# Nanobody replacements against a Streptococcus glycosyltransferase

Target, a Streptococcus glycosyltransferase (possibly a single domain): MKVNILMSTYNGQQFLAEQIRSIQDQSYTDWTLFIRDDGSSDNTKEILKDFEHQDSRIHLIDSDKSDNLGVIKSFHKLVNHHRADYYFFSDQDDVWLPNKLELSLKEAQNYLADLPLMVYM

Starting nanobody (both chains are numbered sequentially): QVQLQESGGGLVQAGGSLRLSCAASGTDFIIISSGWYRQAPGKERELVASITNGGITDYADSVKGRFTISRDNAKNTVYLQMNSLKPEDTAVYYCAVLVRFRGLPPPLKVYWGQGTQVTVSS

The predicted pose of the binder on its target:
């Protein structure tokens, strides 16, 4: 199962590295993280570039532009070329527990397998 | 899980109008965002228009002022009203929806329609 994680950043230098590390520490490893910076003026862009160089699963999108687009606009630009089975939105400052992806995907597989029975009732 | 049915394509003369519909059916889902995409022969698929659950729209520059995206949340249907059509609008048009299942809040899924042909003759 391929997972795409979408994050928008804005002046997040204080919390961003911890958030990205919590994604890197996930027990489920088949993910790609796409990050769009919404025009930060602090060290956010530099932090992002460091992570992109250190981890091939991390990609900056439109990193040279300073506009304030939401994660949903990023989704529509990416979905045509970077398809995945599941999508997650991540805030820049809401640390993930190590098994968040693993448990969420297991629950999703079980839920979707049972879905027609629930509708029939 | 979710099936999309596109309709409203066809052959129309330049200057004419068409209205595309994309109806989503399935079990216990909410559409977070929808988009219309198009692919002309020999070209890459491109985003034409998108609309969020809250009604925020975005358009490709080539269609601004001529196309309008809208939604009917009660019917899980998204529309593309295409006015002042030009031969360069000829393409297969695809809808895509980003959905959340009510019993499964963290992950989202994307579904694509099979496409509907729009042909604009000069």
């Amino acid at each position: 199962m391929k997972v795409n994680i979408l994050m928008s950043t804005y002046n997040g230098q204080q919390f961003l590295a911890e958030q990205i590390r919590s994604i890197q520490d996930q027990s489920y490893t088949d993910w790609t993280l796409f990050i769009r910076d919404d025009g930060s003026s602090d060290n956010t862009k530099e932090i992002l570039k460091d992570f992109e160089h250190q981890d091939s699963r991390i990609h900056l999108i439109d990193s040279d532009k300073s506009d304030n687009l939401g994660v949903i606009k990023s989704f529509h630009k990416l979905v045509n070329h970077h398809r995945a089975d599941y999508y997650f939105f991540s805030d820049q400052d809401d640390v993930w527990l190590p098994n968040k992806l693993e448990l969420s995907l297991k629950e999703a597989q079980n839920y979707l397998a049972d879905l027609p029975l629930m509708v029939y009732m | 899980q979710v099936q999309l049915q596109e309709s409203g394509g066809g052959l129309v003369q330049a200057g004419g109008s068409l209205r595309l519909s994309c109806a989503a059916s399935g079990t216990d889902f909410i559409i977070i965002s929808s988009g219309w995409y198009r692919q002309a022969p020999g070209k890459e698929r491109e985003l034409v228009a998108s609309i969020t659950n809250g009604g925020i729209t975005d358009y490709a520059d080539s269609v601004k002022g001529r196309f309008t995206i809208s939604r009917d949340n009660a019917k899980n249907t998204v529309y593309l009203q295409m006015n002042s059509l030009k031969p360069e609008d000829t393409a297969v048009y695809y809808c895509a929806v980003l959905v959340r299942f009510r019993g499964l809040p963290p992950p989202l899924k994307v579904y694509w329609g099979q496409g509907t042909q729009v042909t604009v003759s000069s």

All structures and binding outcomes here are computed, and none has been measured.

## T27N, S50D, L104D, P107I

This mutant is predicted to weaken binding sharply against the starting design. It yields no reliable pose, so only the old contacts offer clues. In CDR3, L104 lies against target E107, A108 and Y111, and P107 against target Y86 and F88. An aspartate at 104 may lose that packing and repel the glutamate.

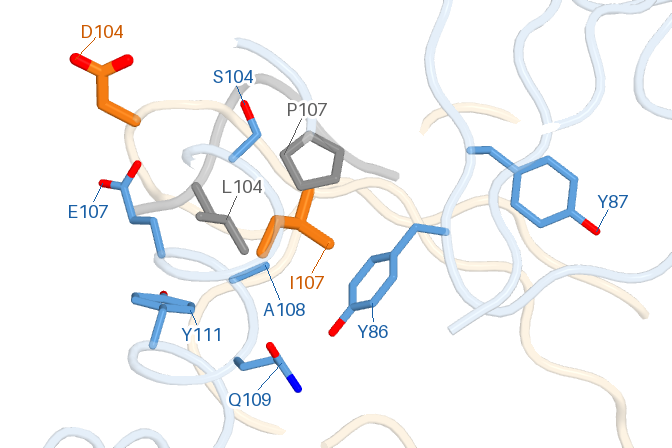
P107I and L104D laid onto the starting pose near target Y86, E107 and Y111, with old side chains gray, new ones orange and target residues blue. Dashes in these pictures mark polar contacts in a single prediction; the text counts only contacts that most of the models share.

## T27I, G35D, L108Y

Together these rank worse than the start. In CDR1, I27 reaches target L115 and V119. D35 hydrogen-bonds to target H76, but the binder's S33 and Y37 lose their bonds to that side chain, suggesting competition. In CDR3, Y108 keeps the backbone bond to target Y87 but stops packing against it.

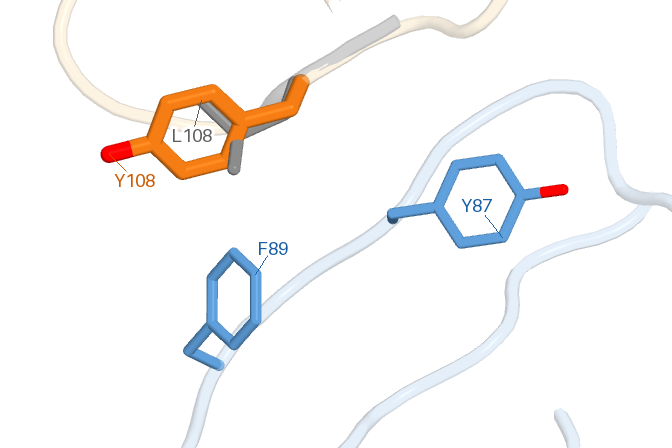
L108Y beside target Y87 and F89.

## D28G, F101Y, P106D

The combination is expected to enhance affinity and becomes the working design. In CDR3, D106 retains proline's contact with target F88 while adding a salt bridge to target K100 and a hydrogen bond to target S104. That polar pairing is a plausible, though not isolated, source of the gain. Y101 trades target L115 for A108, and G28 bonds to target Y111 through its backbone.

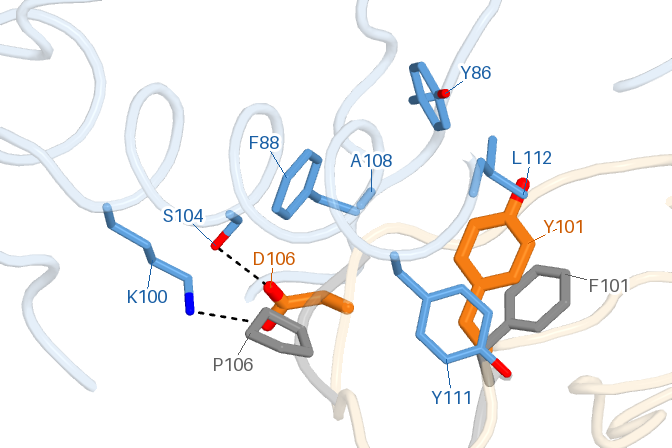
F101Y and P106D with target F88, K100, S104 and Y111.

## T57D, L98M, P107L, K109D

These replacements are predicted to impair binding relative to the working design. In CDR3, M98 exchanges target F89 for H76, and L107 loses proline's contacts with target S104, L105 and A108. D109 drops the hydrogen bond to the backbone of target D85 and may be repelled by that residue's charge. Binder position 57 stays clear of the target.

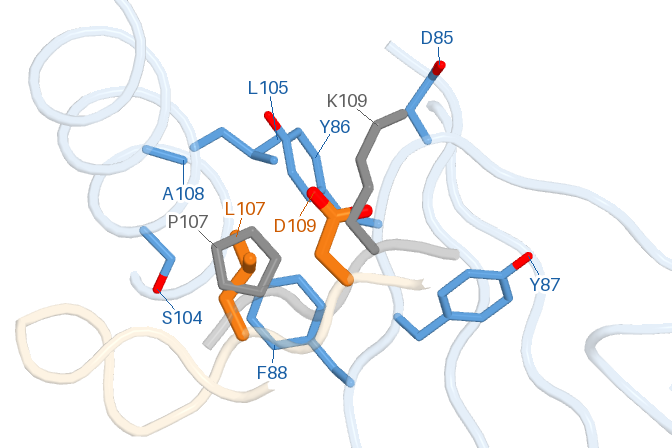
P107L and K109D near target D85, Y86 and F88.

## G35P, I56P, D58G

The mutant ranks about level with the working design, which stays. P35 settles against target H76 and CDR2's P56 against target L69, while G58 gives up target K73. The binder's Y37 and S50 also lose contacts, so gains and losses may cancel.

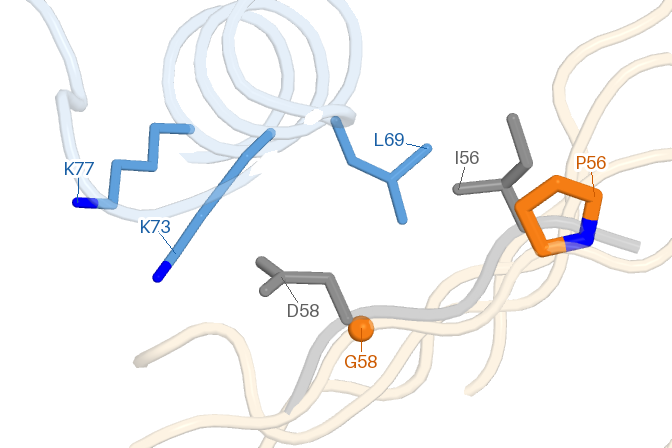
D58G and I56P near target L69 and K73.

## G28D, R102H, P107I, K109P

A large reduction in affinity is expected from this set. D28 still bonds to target Y111, which binder position 102 only grazes with either side chain. I107 loses target S104 and L105, and P109 loses the bond to target D85. Proline may also strain the CDR3 stretch that pairs with the target's strand.

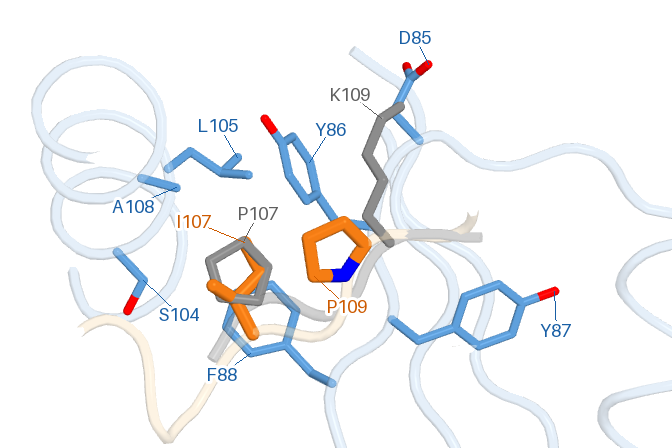
P107I and K109P near target D85, Y86 and F88.

## D58V, P107T, L108M

This mutant ranks far worse than the working design. V58 adds a contact with target I72, and M108 with target F88. T107, however, loses target Y86, L105 and A108, suggesting that a hydroxyl is poorly suited to this largely nonpolar pocket.

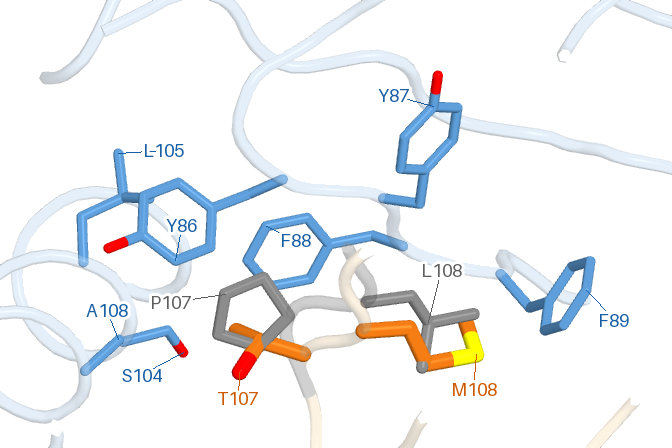
P107T and L108M with target Y86, F88 and F89.

## S33G, G35R, T52S

Binding is predicted to weaken greatly, and no dependable pose emerges. Glycine at 33 removes the hydroxyl that bonds to target H76. The binder's G35 lies close to the same histidine, where arginine may be too bulky. Its T52 only brushes target I72 beforehand.

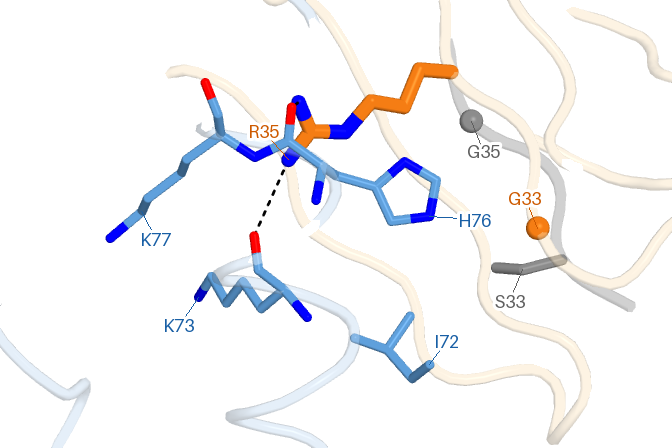
G35R and S33G near target I72, K73 and H76.

## S33H, Y101R, L104Y, V110I

These replacements also rank far worse, with the placement left uncertain. In the working design, Y101 and L104 share target A108 and Y111, while V110 rests on target F75, V79 and Y87. A charge at 101 or extra bulk at the other replaced positions could upset the fit.

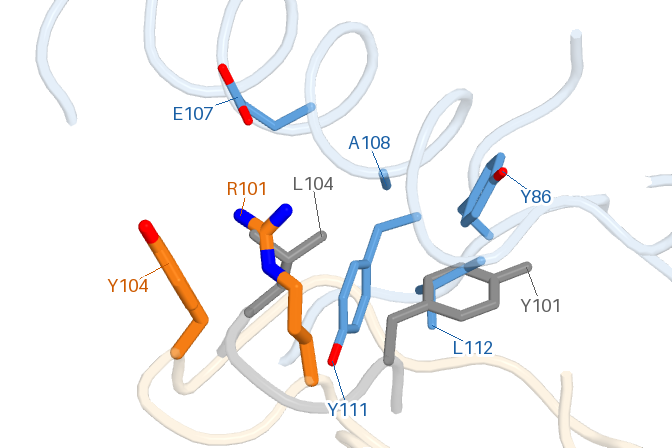
Y101R and L104Y near target A108, Y111 and L112.

## G28L, S33Q, L108S, V110I

The set is predicted to impair binding severely. L28 trades a bond to target Y111 for contact with target L115, and Q33 still bonds to target H76. S108 keeps its backbone bond but no longer packs against target Y87 and F89, while I110 loses target F75. Backbone pairing seems insufficient without side chains covering these rings.

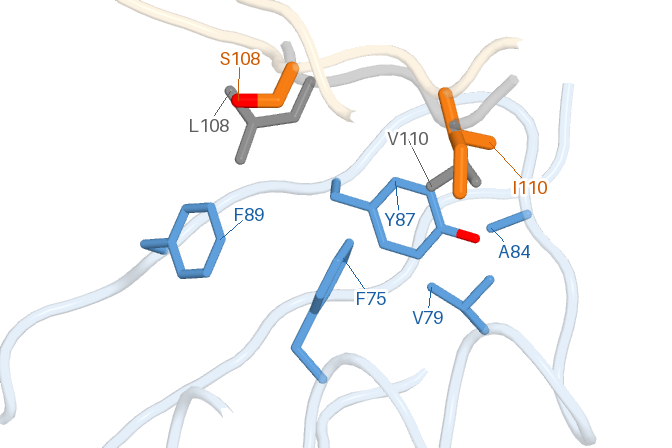
V110I and L108S with target F75, Y87 and F89.

## S33Q, T52D, Y101N, P107V

Affinity is expected to fall steeply, and the mutant has no trustworthy pose. N101 removes a ring from target A108, Y111 and L112, and D52 introduces charge near target I72. Either could be costly, but the effects of Q33 and V107 cannot be separated from theirs.

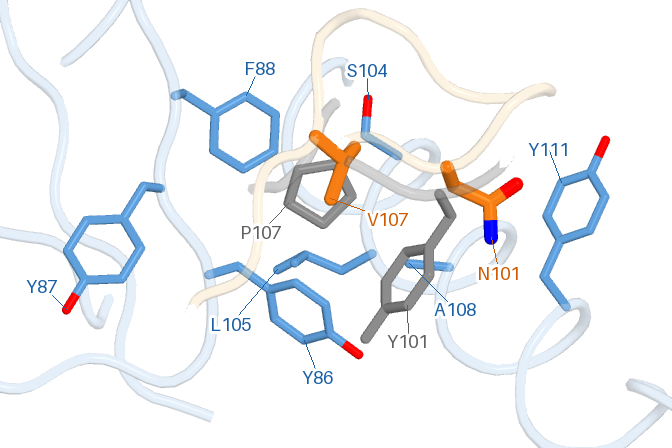
P107V and Y101N near target Y86, F88 and Y111.

## P107I, L108F, V110L

This CDR3 mutant ranks worse than the working design. F108 and L110 keep their predecessors' partners, so the added bulk reaches nothing new. I107 loses target L105 and A108, and the binder's G28 and D106 lose hydrogen bonds.

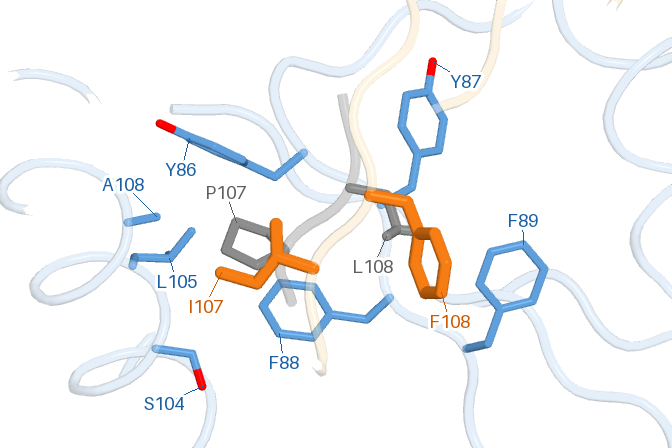
P107I and L108F with target Y86, Y87, F88 and F89.

## T52I, D58L, Y101F

Predicted binding is essentially unchanged, and the working design stands. I52 sits more firmly on target I72, and L58 stays against target K73. F101 keeps tyrosine's partners and adds target Y86, suggesting that the ring matters more than its hydroxyl. Around target H76, the binder's S50 gains a bond while its S33 and Y37 each lose one.

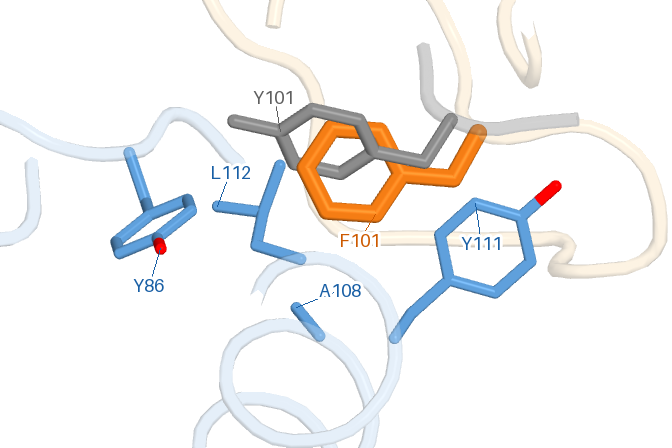
Y101F with target Y86, A108, Y111 and L112.

## P107I, L108F, K109L, V110F

These replacements are predicted to strengthen binding and are carried forward. I107 and F108 contact the same residues as in the lower-ranking P107I, L108F, V110L mutant, so the difference lies at binder positions 109 and 110. F110 spans target F75, V79 and Y87 and now reaches H76, plausibly filling this aromatic patch better. L109 stays on target Y86 and gives up the bond to target D85, which appears dispensable here.

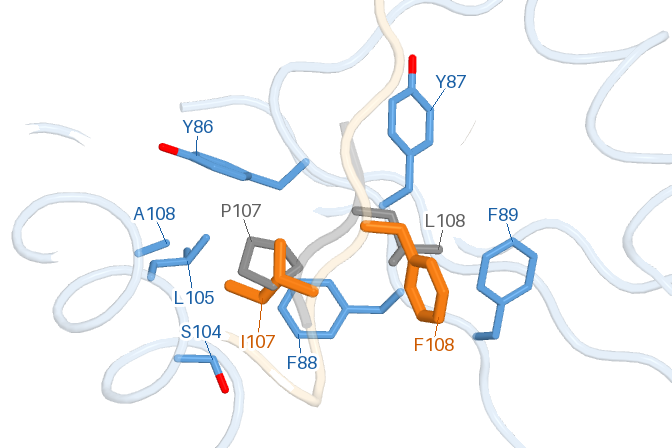
P107I and L108F against target Y86, Y87, F88 and F89.

## G28E, G35S, F108W, F110L

The mutant ranks far below the new working design. L110 loses target H76 and Y87. W108 reaches target I72 but stops packing on target Y87, and the binder's L98 loses target F89, so tryptophan may be oversized. E28 and S35 make only glancing contact.

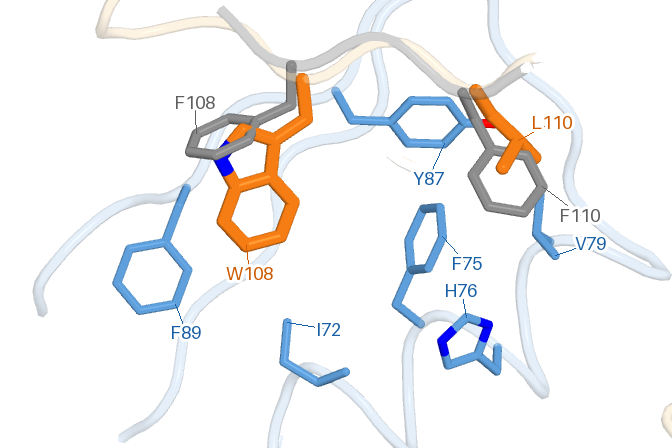
F108W and F110L with target I72, F75, Y87 and F89.

## I31V, G103A, I107V

These small replacements are expected to enhance affinity and are kept. A103 adds a methyl group against target Y111. V107 retains target Y86, F88 and S104 and gains A108, perhaps because the shorter side chain seats more snugly. Binder position 31 has no stable contact before or after.

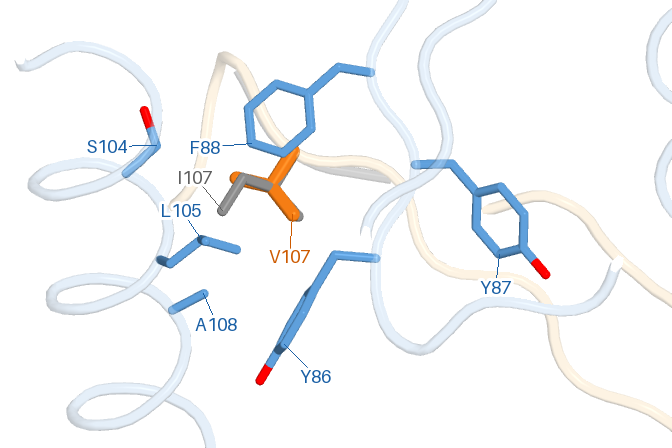
I107V among target Y86, F88, S104 and A108.

## The resulting design

This last mutant is the best overall, ranking far above the start with a confidently predicted interface. It carries D28G, I31V, F101Y, G103A, P106D, P107V, L108F, K109L and V110F.

Final nanobody: QVQLQESGGGLVQAGGSLRLSCAASGTGFIVISSGWYRQAPGKERELVASITNGGITDYADSVKGRFTISRDNAKNTVYLQMNSLKPEDTAVYYCAVLVRYRALPDVFLFYWGQGTQVTVSS

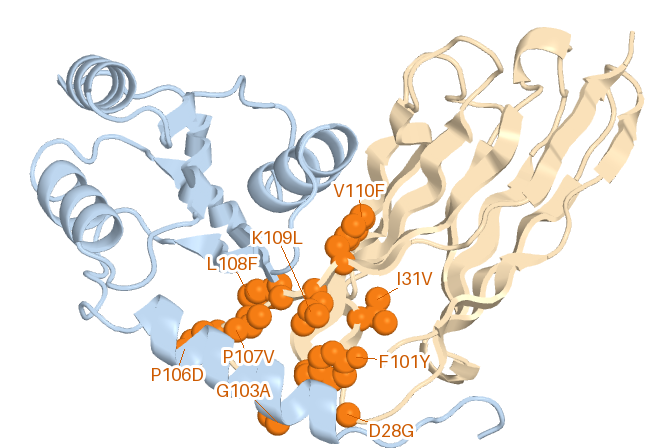
The whole final complex, with the target pale blue, the binder pale orange and side chains that differ from the start as orange spheres.

## What the predictions favor

The predictions favor a hydrophobic CDR3 stretch along target Y86 to F89, with binder position 108 paired to the backbone of target Y87. The best combination has compact valine at 107, leucine at 109, and phenylalanines at 108 and 110, which together with the binder's L98 cover target F75, V79, Y87 and F89.

The target helix bearing A108, Y111 and L112 suits an aromatic ring at binder position 101, alanine at 103 and leucine at 104. Aspartate at 106 pairs with target K100. On the other side, the binder's S33, Y37 and R45 hydrogen-bond to target H76 and N80, while its D58 meets target K73.

Approach with caution polar side chains at binder positions 107 and 108, tryptophan at 108, aspartate or proline at 109, charge at 35, and loss of the ring at 101. Each appears only in lower-ranking mutants, though always alongside other replacements.